Sequence changes in a minibinder against a bacterial helix-turn-helix protein

The target is a helix-turn-helix domain protein from Gracilinema caldarium.

Target sequence: MMENELLNLLGHNIRQTRIEKGLSQYGLALKTGMAANSINDIENGKRWVSAKSLSRIANALEVEPYIFLLPKSFRINDGITSIKLYDDEMIKAIQSAIKEVRKRYNIDSDS

Starting binder sequence: MSREEVRREIRRFAREAAERLYEAAERGGPDGLFEALGEIFLEASRRFPNYAPEFFREFAAQLRAFPRRLRRRRRR

In silico complex, binder last:
Amino acid sequence: MMENELLNLLGHNIRQTRIEKGLSQYGLALKTGMAANSINDIENGKRWVSAKSLSRIANALEVEPYIFLLPKSFRINDGITSIKLYDDEMIKAIQSAIKEVRKRYNIDSDS
Amino acid sequence: MSREEVRREIRRFAREAAERLYEAAERGGPDGLFEALGEIFLEASRRFPNYAPEFFREFAAQLRAFPRRLRRRRRR
């Protein structure tokens, strides 16, 4: 059962990443092709984000999608893209494993 | 709680979390995966707030190991 805590975490992380990258909400909307109101609602924790939309936002902000799910205690200097205290190999292993899970489920989704 | 005790708890949690992630992805696809991952990260941060590197290391190891265990169970 998901609580509003996860929604608020996701929205907060997206907002902080957007600000770190120097983008307005309107700028992110343009890069993602999403409505500005949708970006605002997501950042304020008013609605959940589909995996597809999360990927669009992550691509626009040049980060991996799982970054938006990181709690504050797992981040450094409020810089959501600065996970430099973690071993790069460990981070790559996490990313690879998550990608493998997604690929196994969507193996035949490639055209 | 000693650092060794925390690491044992992280390994146990990471093993269960890897199973949860695979099951969630299998049932709900990418949406299930991200929801479960977010829940896992929140739980880990509550239980192990100062041990992020240890959690990530164990979670990665368990995610890599779990597909082999899953295939063995499915063979049955």

Nothing here has been measured; every structure and every effect on binding is a prediction.

Are G38A and L42F, both in the binder's second helix, expected to enhance or reduce affinity? To reduce it sharply, so the starting design remains the parent sequence, the best so far. A38 gains contact with target W48 and L69, but F42 trades leucine's contacts with target E5, L9 and P71 for M2, keeping L6. Either larger side chain may crowd the helix against the target.

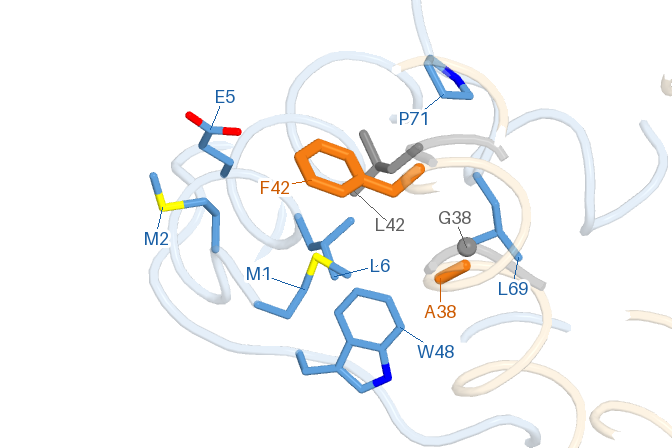
L42F and G38A near target M2, L6, W48 and L69, with old side chains gray, new ones orange and target residues blue. In every panel, a dashed line is a polar contact in that particular model; the text goes by what most predictions agree on, which may be fewer bonds.

Is binding lost with A25N and F41V? Yes, predicted binding declines. N25, in the first helix, rests against target V101, which alanine only grazed. In the second helix, F41 covered target L69, L70 and P71, whereas V41 meets P71 and F74. Valine is probably too short to span this hydrophobic patch, though N25 may share the blame.

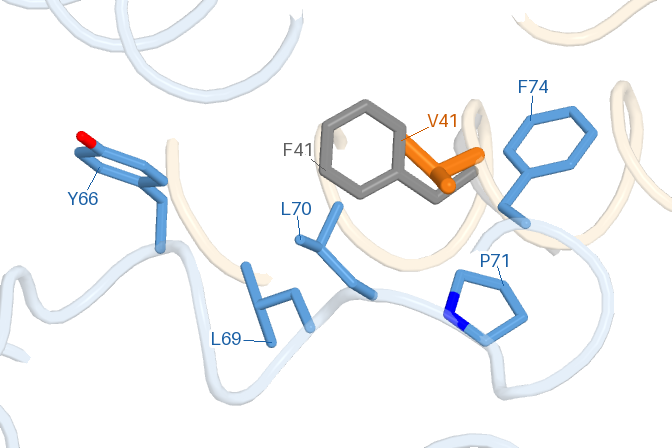
F41V beside target L69, L70, P71 and F74.

Is the variant with E26I and D31S better, worse or the same as the parent sequence? Much worse, by prediction. I26, in the first helix, gains target V101, Y105 and I107, but S31 loses aspartate's hydrogen bond to the backbone of target A51. Contacts also shift elsewhere, with binder F56 leaving target I94 and binder L63 leaving A97. The added hydrophobic contact apparently cannot make up for these losses.

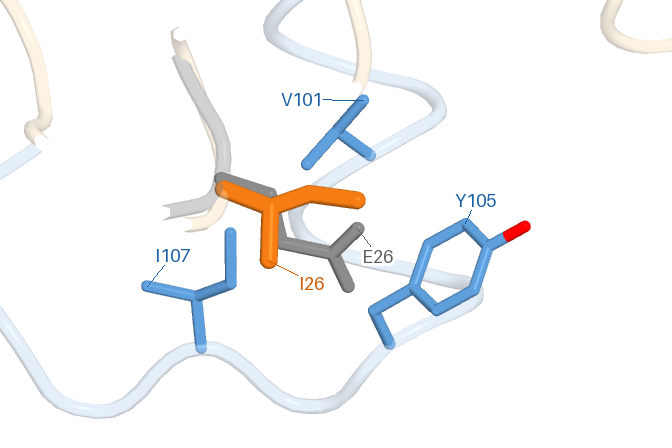
E26I near target V101, Y105 and I107, with the old binder laid onto the new pose.

Should the variant with R46H and F56M bind worse than the parent sequence? No, it is predicted to bind better, and it becomes the parent sequence. Late in the second helix, H46 replaces a salt bridge to target E5 with a hydrogen bond. In the third helix, F56 touched target L70, F74, Y86, M90 and I94, while M56 keeps only F74, which binder F41 now also reaches. Flexible methionine may let its neighbours settle, but the contacts alone do not explain the gain.

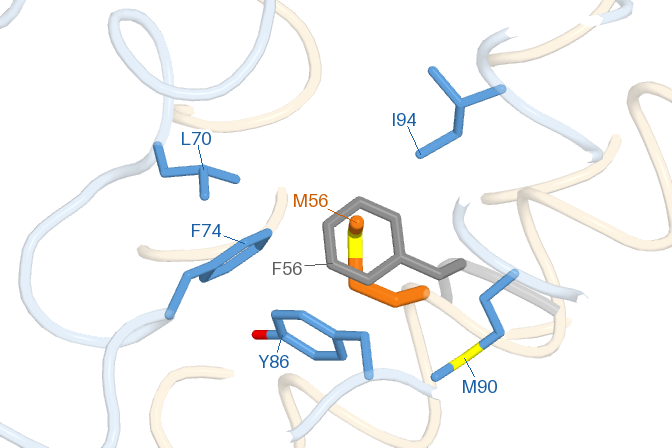
F56M among target L70, F74, Y86, M90 and I94.

How would P30K and G38Q change the interaction? They are predicted to weaken it greatly. P30 lay against target I107 and G38 sat close to target L6 and L69, but this variant cannot be placed reliably, so its contacts are unknown. As with alanine, a side chain at position 38 may lack room, and lysine could be repelled by target R102.

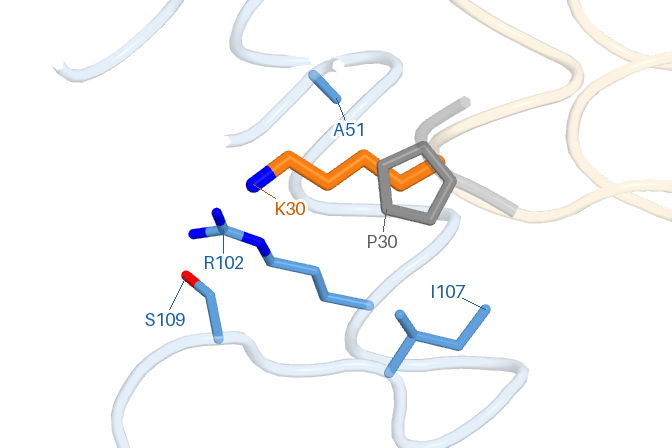
P30K near target A51, R102 and I107.

If L63M and L70V were adopted, would they be worth keeping? Not especially; predicted binding hardly changes, and the parent sequence stays. In the third helix, M63 touches target A93 in place of I94 and A97, plausibly an even exchange of hydrophobic contacts. Binder position 70 has no lasting contact with the target as either leucine or valine.

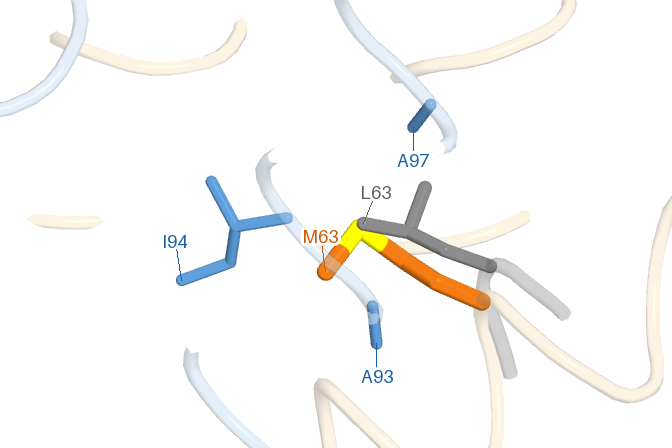
L63M beside target A93, I94 and A97.

Are L33I and L63R expected to raise or lower affinity? To lower it. I33, in the second helix, meets target A97 instead of I98. R63 leaves target I94 and A97 to lie against M90 and hydrogen-bond to the backbone of E89, while binder L37 loses target L69. A charged side chain may suit this hydrophobic stretch poorly, though the two replacements cannot be judged apart.

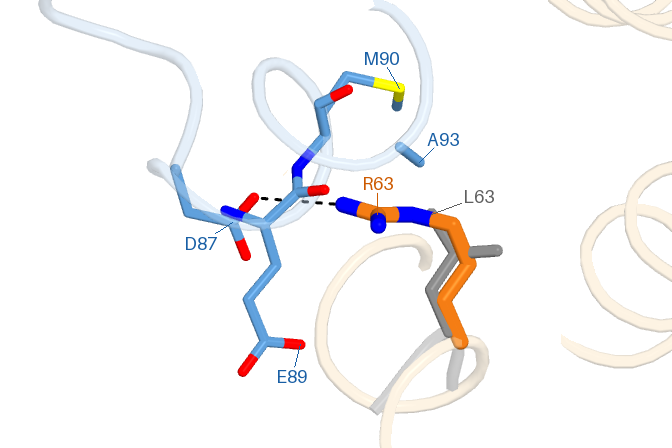
L63R near target E89, M90 and A93, with the old binder laid onto the new pose.

Does binding suffer with P30E and E35R? No, predicted binding improves, and both pass into the parent sequence. At the start of the second helix, E30 exchanges proline's contact with target I107 for a salt bridge to R102. R35 forms another with target E3 and lies along L6 and W48, which glutamate only brushed. Each now faces an opposite charge, a likely reason for the gain.

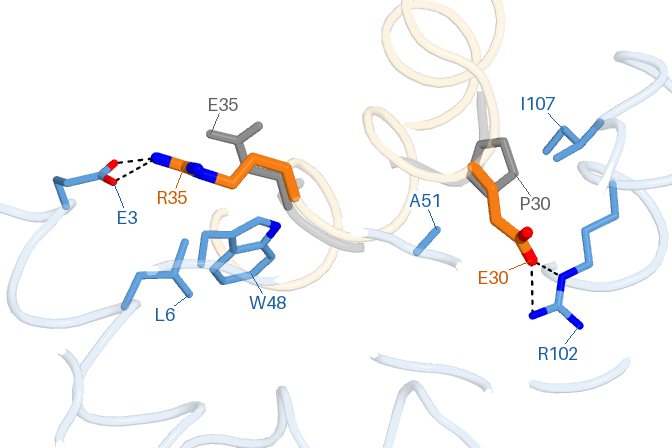
P30E and E35R with target E3, L6, W48 and R102.

With S45P and A60L, is binding better, worse or the same? It is predicted to be far worse. P45 shifts from target P71 to S73 while keeping F74, and L60, in the third helix, moves from target I94 to M90 and A93. Proline cannot donate a backbone hydrogen bond and may distort the second helix, and leucine may be too long for its site.

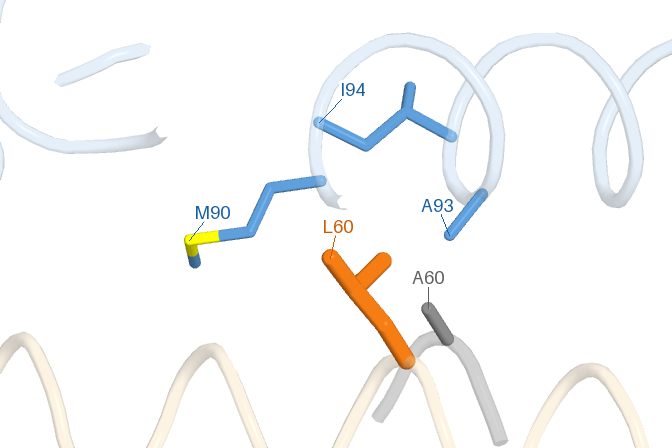
A60L beside target M90, A93 and I94.

Should L70F and R74A make the binder worse than the parent sequence? No, it should bind about the same, and neither is carried forward. Binder L70 skimmed target Y105, and F70 skims R104 instead, while binder position 74 stays off the target either way. This end of the third helix seems to contribute little.

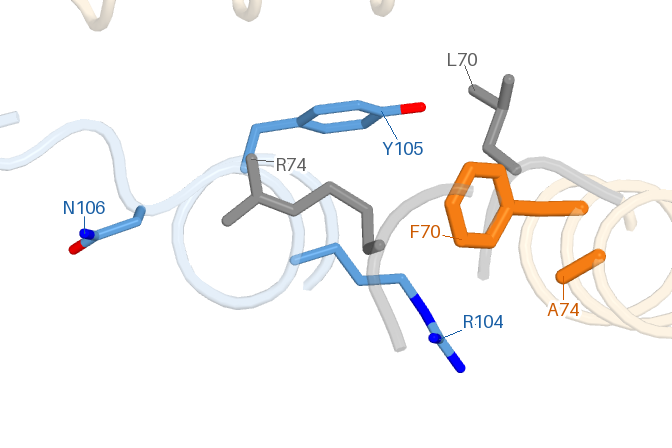
L70F and R74A near target R104, Y105 and N106.

What would L42Y and L63W do to the interaction? They would weaken it severely, according to the prediction. Y42 gives up target L6 for M2 and hydrogen-bonds to E5, while binder H46 loses its own bond to E5. W63 keeps target A97 and adds A93, including a backbone hydrogen bond, but binder Y22 and L33 both leave target V101. The large rings may gain local contacts at the expense of the wider fit.

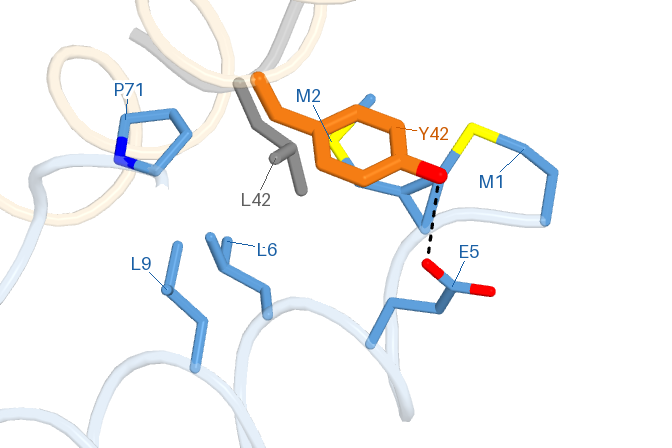
L42Y near target M2, E5 and L6.

Would A60V and F66I be worth keeping? Yes, predicted binding improves, and this variant becomes the parent sequence. V60 retains alanine's contact with target I94 and adds M90 and A93, whereas the leucine tried earlier lost I94. Compact valine plausibly fills the space without crowding it. Binder position 66 makes no persistent target contact before or after, though an indirect effect remains possible.

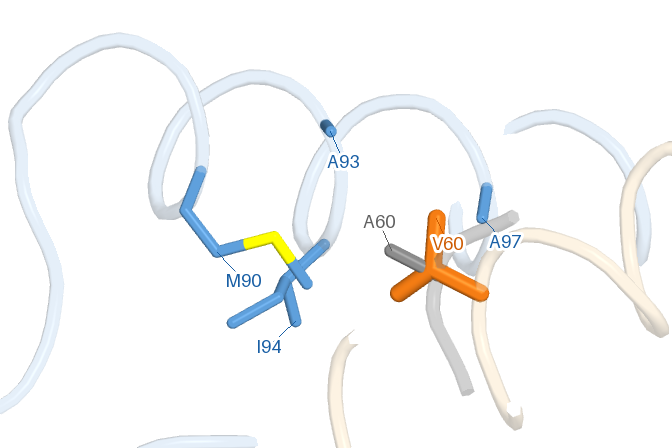
A60V among target M90, A93, I94 and A97.

Are L37I and L42K expected to enhance or reduce affinity? To reduce it greatly. I37, in the second helix, still touches target L69. K42 forms a salt bridge with target E5 and keeps M2, but abandons L6, L9 and P71. The charge pair probably cannot repay the lost hydrophobic contact, and like both aromatic replacements, lysine lacks leucine's reach to L9 and P71.

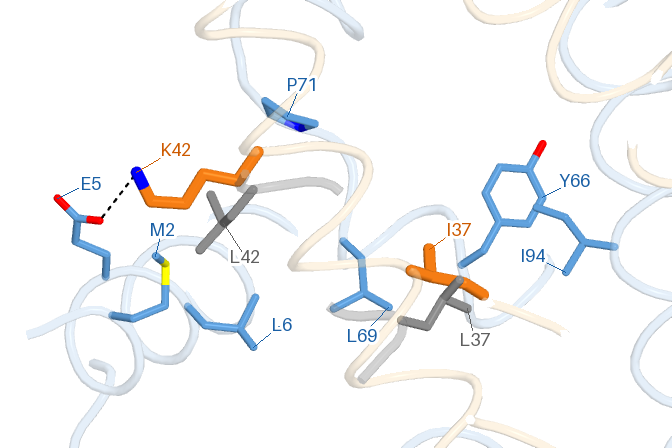
L42K and L37I near target M2, E5, L6, L69 and P71.

Is binding lost with L37N and S45T? Yes, the predicted decline is steep. N37 stays against target L69, putting a polar amide where a hydrophobic side chain was. T45 hydrogen-bonds to target S73 but loses serine's contacts with P71 and F74, and binder L33 leaves target V101 and R102. Either the poorly matched amide or the added bulk at position 45 could be responsible.

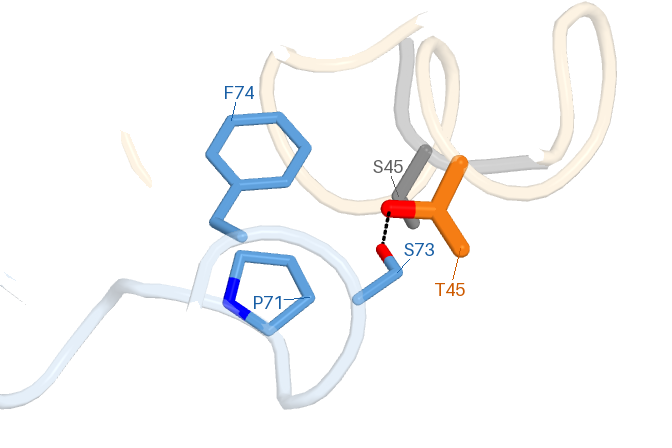
S45T beside target P71, S73 and F74.

How does the variant with R35E and F48G compare with the parent sequence? Its predicted binding is much worse. Returning to glutamate removes the salt bridge with target E3 and most of the contact with L6 and W48, which supports a role for arginine in the earlier gain. Binder position 48 lies in a loop away from the target, but glycine there could loosen the binder's fold.

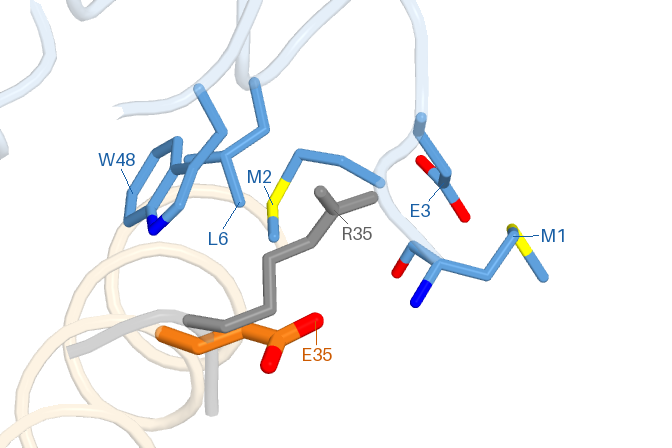
R35E near target E3, L6 and W48.

Should F41L and M56F leave the binder worse than the parent sequence? Yes, it is predicted to bind worse. F41 spans target L69, L70, P71 and F74, while L41 keeps only P71. In this parent sequence M56 reaches target F74, Y86, M90 and I94, and phenylalanine retains all but Y86. As with valine, losing the ring at position 41 seems the likelier cause, though M56F may contribute.

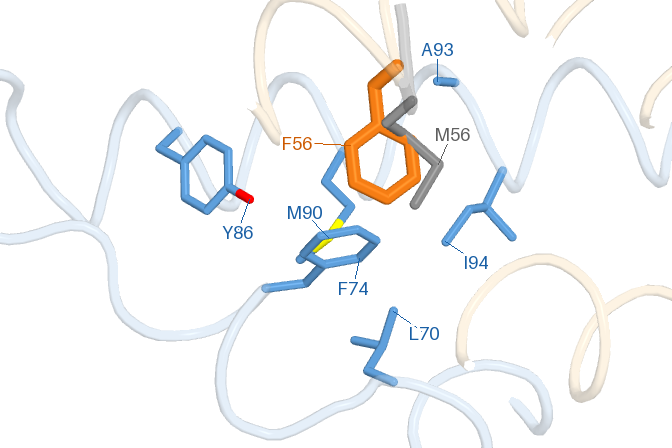
M56F among target F74, Y86, M90 and I94.

The best design carries P30E, E35R, R46H, F56M, A60V and F66I. It is predicted to bind far better than the starting design, and its interface is modelled with confidence.

Final binder sequence: MSREEVRREIRRFAREAAERLYEAAERGGEDGLFRALGEIFLEASHRFPNYAPEFMREFVAQLRAIPRRLRRRRRR

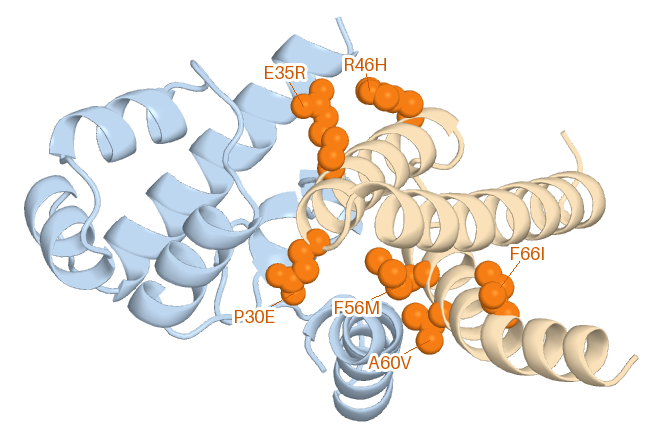
The final complex, with the target pale blue, the binder pale orange and side chains that differ from the start as orange spheres.

What does this target want from a binder? The predictions favor a closely fitted hydrophobic second helix, with F34 against target A51, L54, P65 and L69, L37 against L69, the ring of F41 across L69 to F74, and L42 against M2, L6, L9 and P71. They favor glycine at binder position 38 and serine at 45. On the third helix, they favor moderate hydrophobic side chains, M56 and V60 against target M90 and I94, and leucine or methionine at 63. Binder Y22 and L33 cover target V101.

Around this core, the predictions favor complementary polar groups, with binder E30 facing target R102, R35 facing E3, D31 bonded to the backbone of A51, and H46 bonded to E5. They disfavor larger residues at binder positions 38 and 45, aromatic or charged ones at 42, smaller ones at 41, and arginine or tryptophan at 63, even when these add a hydrogen bond or salt bridge. Because every replacement came paired with another, these preferences for single positions remain inferences.